# Reshaping a nanobody against a cyanobacterial acetyltransferase

The surface covered by this nanobody combined an arginine-bearing loop, the largely hydrophobic face of a helix and a neighbouring strand. It belonged to a GCN5-related N-acetyltransferase from Cyanophyceae, and the sequence used may represent just one domain of that protein. Every structure and binding outcome described here was computed, not measured.

Target sequence: MLQVTYKTNLDNVDWHQMKSVLRADAFDNGRSHAQLKKSFENSYATCIAYADNQIIGTARVLSDGVCNAYIVDVWTLTIYRRQGIARTMMQIILEKLKGQHVYLTQVASYLFTAQDRLMANS

Starting nanobody: QVQLQESGGGLVQPGGSLRLSCIASGRTLGILLMGWFRQVPGKERTFVSGILLLIANTYYVNSVKGRFTISRDRAKNTVYLQMNSLKPEDTAVYYCAALDIDDFEVYWGQGTQVTVSS

Residues are numbered sequentially along each chain, without an antibody numbering scheme. All edits were to the nanobody, and target residues are always labelled as such.

At the start, the nanobody's CDR1 lay across the target's loop and helix, CDR2 met the helix and strand, and CDR3 reached both the loop and nearby hydrophobic side chains. Each variant was built from, and compared with, the best design so far, called the working design.

## L54M and F104M

L54 in CDR2 rested on target helix residues R87, M90, Q91 and L94, while F104 in CDR3 lay against target V74 and Q106. With both changed to methionine, the variant ranked about the same, and the working design stayed. No reliable pose emerged, so the placement of these flexible side chains was unknown.

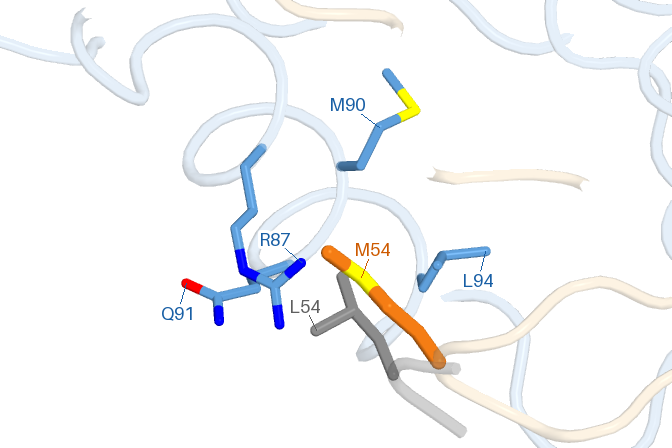
L54M beside target R87, M90, Q91 and L94, with the old side chain in gray, the new one in orange and target residues in blue. These views use one predicted model apiece and draw its polar contacts as dashes; the description keeps to bonds found in a majority of the models.

## F104W

Tryptophan enlarged the aromatic side chain facing target V74 and Q106. Predicted binding was essentially unchanged, and the edit was not kept. W104 retained those partners, reached target V107 and made a backbone hydrogen bond to target Y110. However, the pose shifted and contacts elsewhere rearranged, so gains and losses may have cancelled.

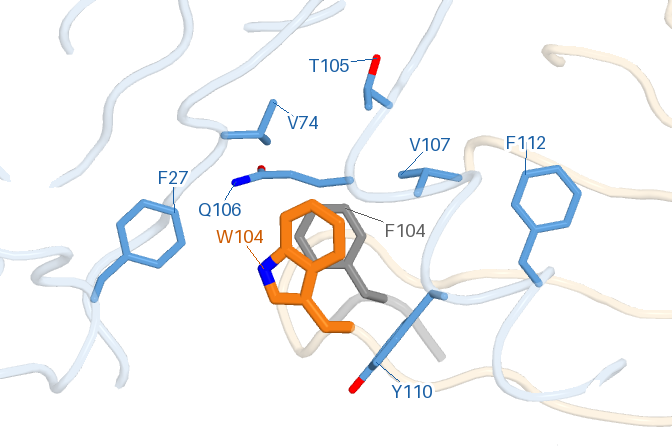
F104W among target residues including V74, Q106, V107 and Y110.

## A97I and Y107K

In CDR3, A97 had no consistent partner and Y107 only grazed target R82. Changing them to isoleucine and lysine left the ranking about level, so neither was adopted. In a shifted pose, I97 just reached target L111, while K107 placed a positive charge near target R82. Neither offered an obvious advantage.

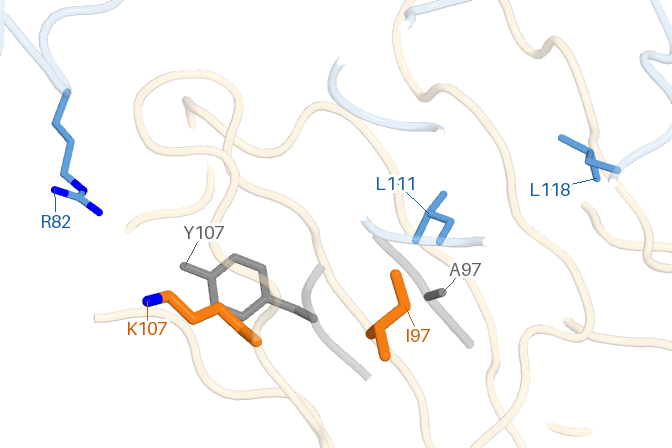
A97I and Y107K with target R82, L111 and L118.

## L29N and Y59I

L29 in CDR1 lay on target Q83 and G84, and Y59 in CDR2 hydrogen-bonded to the backbone of target V102. The asparagine and isoleucine variant was expected to be a weaker binder and was dropped. Its pose was uncertain. Asparagine offers less nonpolar surface and isoleucine lacks tyrosine's hydroxyl, so either edit could have been responsible.

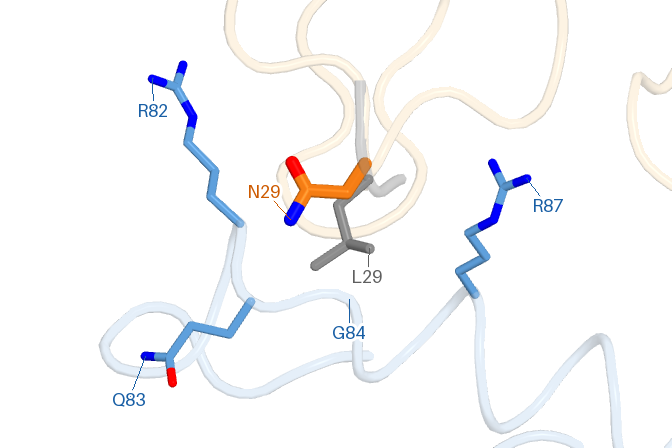
L29N beside target R82, Q83, G84 and R87.

## I101K and D103R

These edits put positive charges into CDR3, where I101 nestled against target V74, A86 and L104, and D103 formed a salt bridge with target R82. The modelled interaction got weaker, and both were discarded. No dependable pose was found, but a lysine among hydrophobic residues and an arginine facing another arginine were both plausible liabilities.

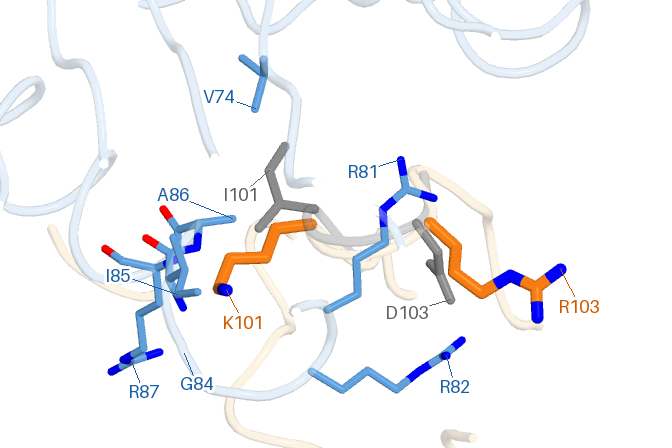
I101K and D103R, laid onto the earlier design's pose, near target V74, R81, R82 and A86.

## L33F

L33 in CDR1 made only glancing contact with target L118. Phenylalanine there ranked about the same and was not retained. The ring reached target L111 and F112, but the pose moved, separating L29 from target Q83 and L54 from target R87. The new packing apparently came at a price.

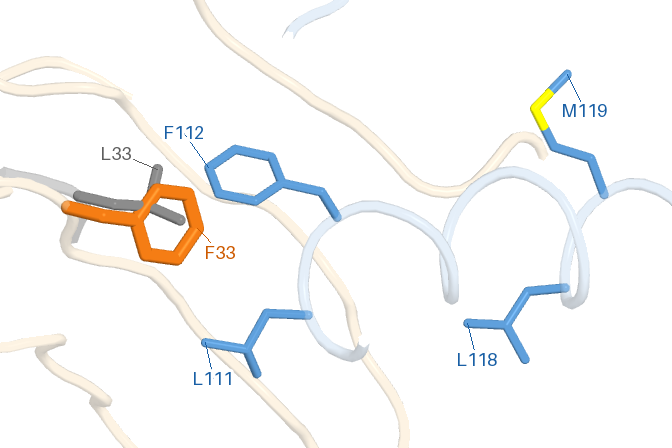
L33F with target L111, F112, L118 and M119.

## I31L and L32R

In CDR1, I31 brushed target R87 and L32 sat against target M90. Substituting leucine and arginine was predicted to diminish binding, and the working design stood. The model gave no trustworthy pose. A charge beside the hydrophobic helix face seemed the likelier problem, although the edits were not tested separately.

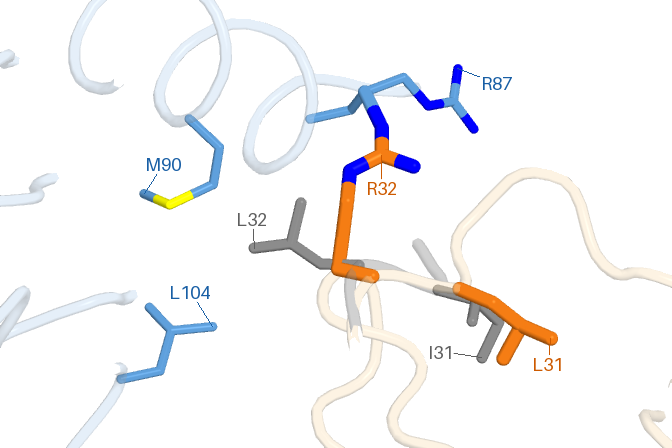
L32R and I31L near target R87, M90 and L104.

## F104V and Y107H

Valine replaced the ring lying on target V74 and Q106, and histidine replaced the tyrosine at the edge of target R82. This variant ranked worse and was set aside. Without a reliable pose, the contacts could not explain the decline.

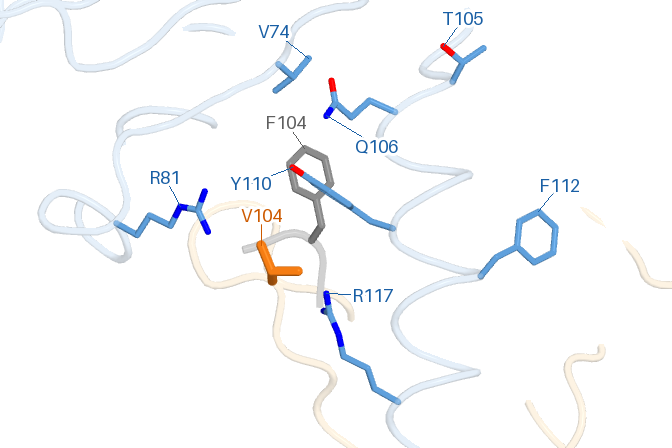
F104V among target residues including V74, Q106 and Y110.

## I55T and D100I

I55 in CDR2 touched target L94, while D100 in CDR3 lay just within reach of target R82. With threonine and isoleucine in their places, a weaker binder was expected, so neither edit survived. The pose was unresolved. The pair reduced hydrophobic surface at the helix and removed an acid near an arginine, and either change might have mattered.

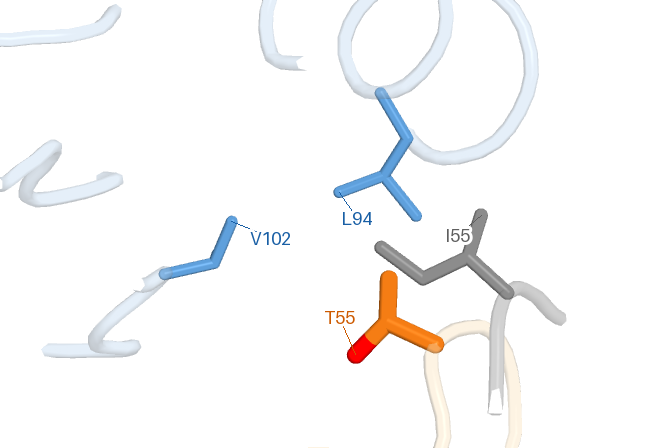
I55T beside target L94 and V102.

## L54I and Y107A

L54 spanned target R87, M90, Q91 and L94, whereas Y107 barely met target R82. Isoleucine and alanine made no clear difference to the ranking and were not carried forward. The pose shifted, with I54 retaining only target Q91 and L94, and A107 lacking a steady partner. The tyrosine therefore seemed dispensable in this setting.

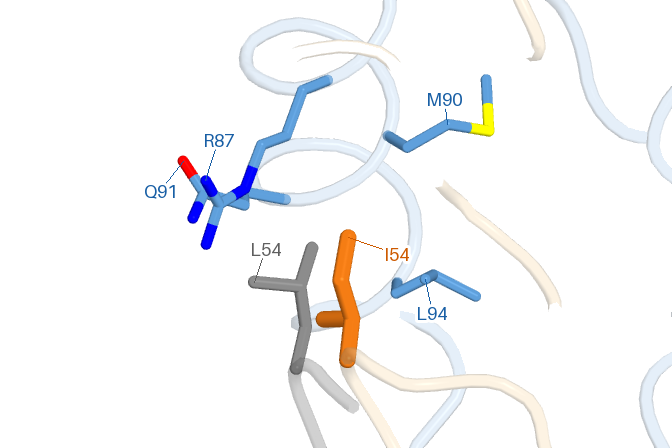
L54I against target R87, M90, Q91 and L94.

## F104V

Here valine alone replaced the phenylalanine contacting target V74 and Q106. The modelled interaction held roughly steady, and the working design remained. V104 touched target Y110 instead. Position 104 thus appeared tolerant, suggesting that the earlier decline with Y107H arose from the histidine or from the combination.

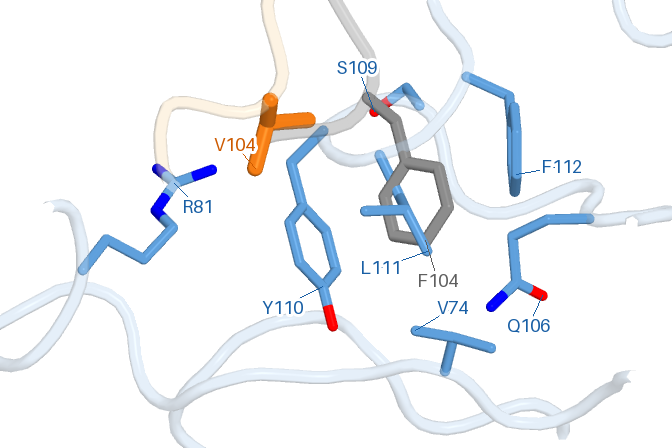
F104V with target residues including V74, Q106 and Y110.

## D102A

D102 in CDR3 lay against target R82 and hydrogen-bonded to the backbone of target R82 and A86, while its own backbone bonded to target R81. Trimming it to alanine was predicted to diminish binding, so the aspartate stayed. Although no firm pose emerged, this single edit suggested that the carboxylate helped anchor the target loop. Backbone NH groups are good partners for such an acid.

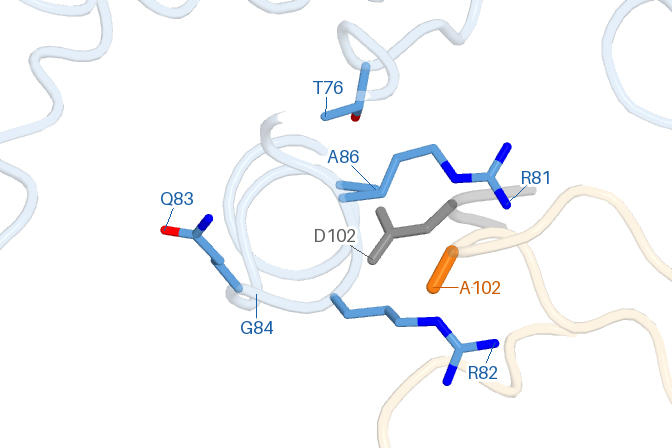
D102A beside target T76, R81, R82, Q83, G84 and A86.

## G30S and L32F

In CDR1, G30 had no regular target contact and L32 touched target M90. With serine and phenylalanine, the variant ranked better and became the working design. F32 reached target M90, L94 and L104, while S30 only skimmed target R82, and D102 lost its bond to target A86. The ring plausibly filled the space between helix and strand, though a contribution from serine could not be excluded.

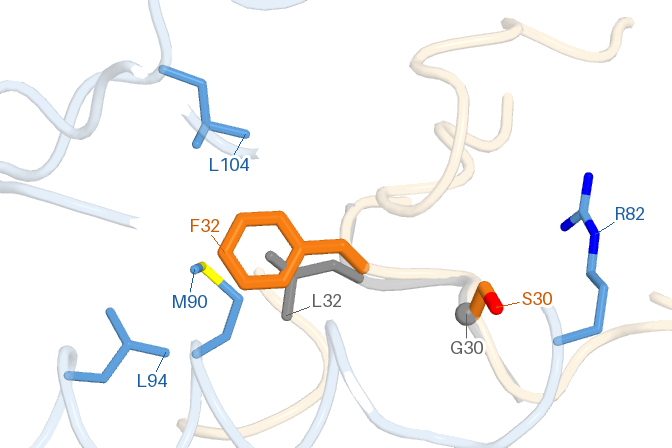
L32F and G30S with target R82, M90, L94 and L104.

## F32N and D102E

F32 now bridged target M90, L94 and L104, and D102 hydrogen-bonded to target T76, R81 and R82. Changing them to asparagine and glutamate gave a variant that ranked far worse and was rejected. No credible pose remained. One edit put a small polar group at a hydrophobic patch and the other lengthened a closely fitted acid, so both anchors may have suffered.

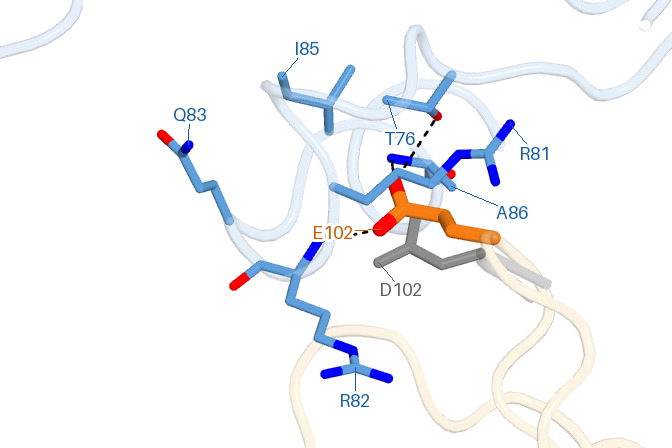
D102E near target T76, R81, R82 and A86.

## L54M and N57L

In the working design's CDR2, L54 contacted target M90, Q91 and L94, and N57 scarcely touched target Q100. Methionine and leucine together were predicted to boost binding, and both were kept. The pose shifted, M54 added target R87, and L57 settled against target V102. L54M had brought no gain alongside F104M, so the new hydrophobic contact at 57 was an attractive explanation, but it was not isolated.

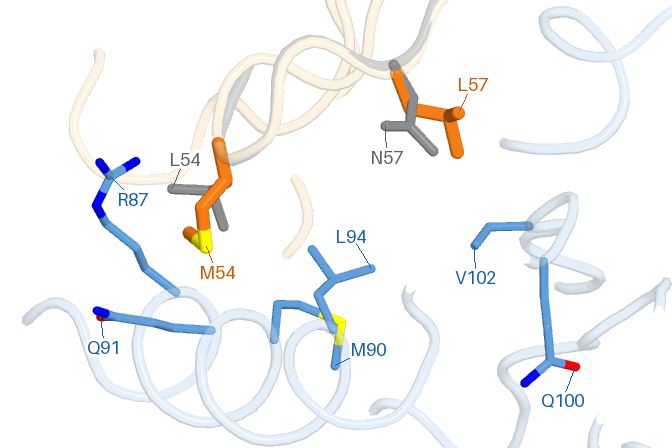
L54M and N57L with target R87, M90, Q91, L94, Q100 and V102.

## L29I and L52I

L29 in CDR1 rested on target Q83 and G84, and L52 in CDR2 on target V102. When both became isoleucine, the modelled interaction got stronger, making this the working design. I29 lay against target R82 and G84, while I52 kept the same partner. Branching nearer the backbone may have improved the fit, but the contacts gave no clear explanation.

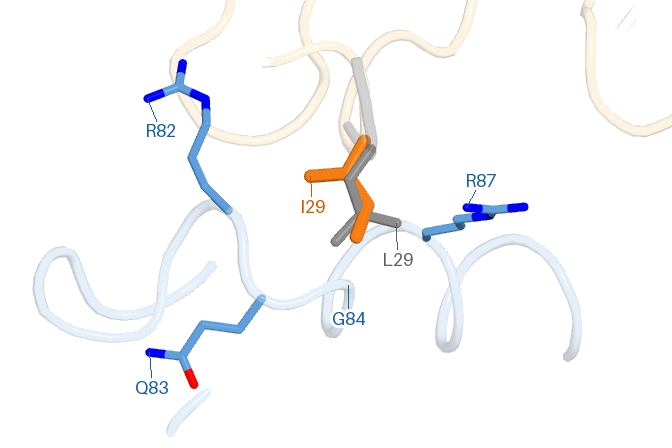
L29I beside target R82, Q83, G84 and R87.

## F32V and A97V

F32 in CDR1 covered target M90, L94 and L104, while A97 in CDR3 lightly touched target L111. The double valine variant was expected to be a weaker binder and was not adopted. Neither valine held a steady contact, the pose moved, and D102 lost its backbone bond to target R81. Since the larger I97 had been tolerated earlier, the loss of reach at 32 was the likelier cause.

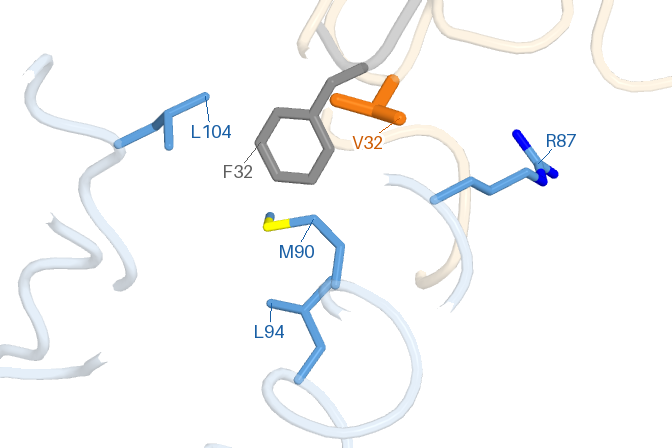
F32V near target R87, M90, L94 and L104.

## R27N

R27 in CDR1 lay against target R82, bringing like charges together. Asparagine in its place ranked better and was carried forward. N27 hardly touched target R82, so the predicted gain probably came from relieving repulsion.

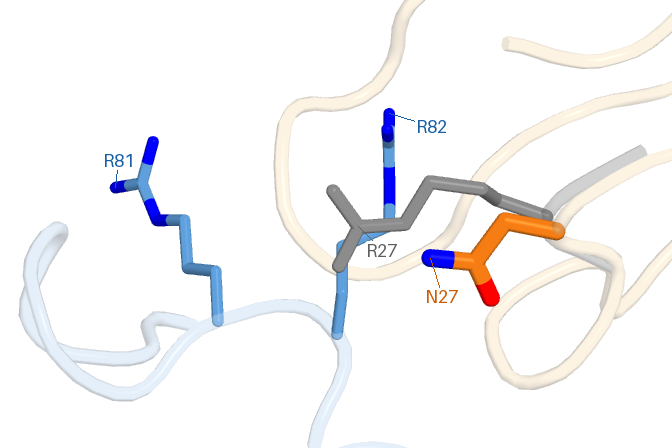
R27N beside target R81 and R82.

## The resulting design

The R27N variant was the best overall. It ranked far better than the start and had a confidently predicted interface, carrying R27N, L29I, G30S, L32F, L52I, L54M and N57L.

Final nanobody: QVQLQESGGGLVQPGGSLRLSCIASGNTISIFLMGWFRQVPGKERTFVSGIILMIALTYYVNSVKGRFTISRDRAKNTVYLQMNSLKPEDTAVYYCAALDIDDFEVYWGQGTQVTVSS

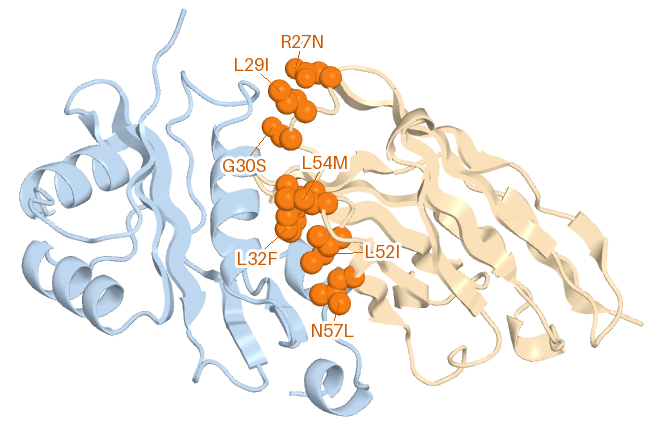
The whole final complex, with the target in pale blue, the binder in pale orange and side chains that differ from the start as orange spheres.

## What this target wants from a binder

The predictions favored hydrophobic coverage of the target's helix and strand. Nanobody position 32 suited a large aromatic side chain spanning target M90, L94 and L104. M54 and I55 covered the helix, L57 met target V102, and I101 fitted against target V74, A86 and L104. At the edges, I29 lay along the target loop and Y59 hydrogen-bonded to the backbone of target V102. Support for most of these choices came from modelled contacts and paired edits.

At the target's arginine-bearing loop, the predictions favored acids with a neutral neighbour at 27. D102 supplied hydrogen bonds, and D100 and D103 formed salt bridges with target R82 in the final model. Single edits supported keeping aspartate at 102 and replacing arginine at 27.

The models argued against trimming D102 and, less directly, against small or polar residues at 32 and positive charges at 101 or 103. Extra bulk at 33 or 104 made new contacts without improving predicted binding.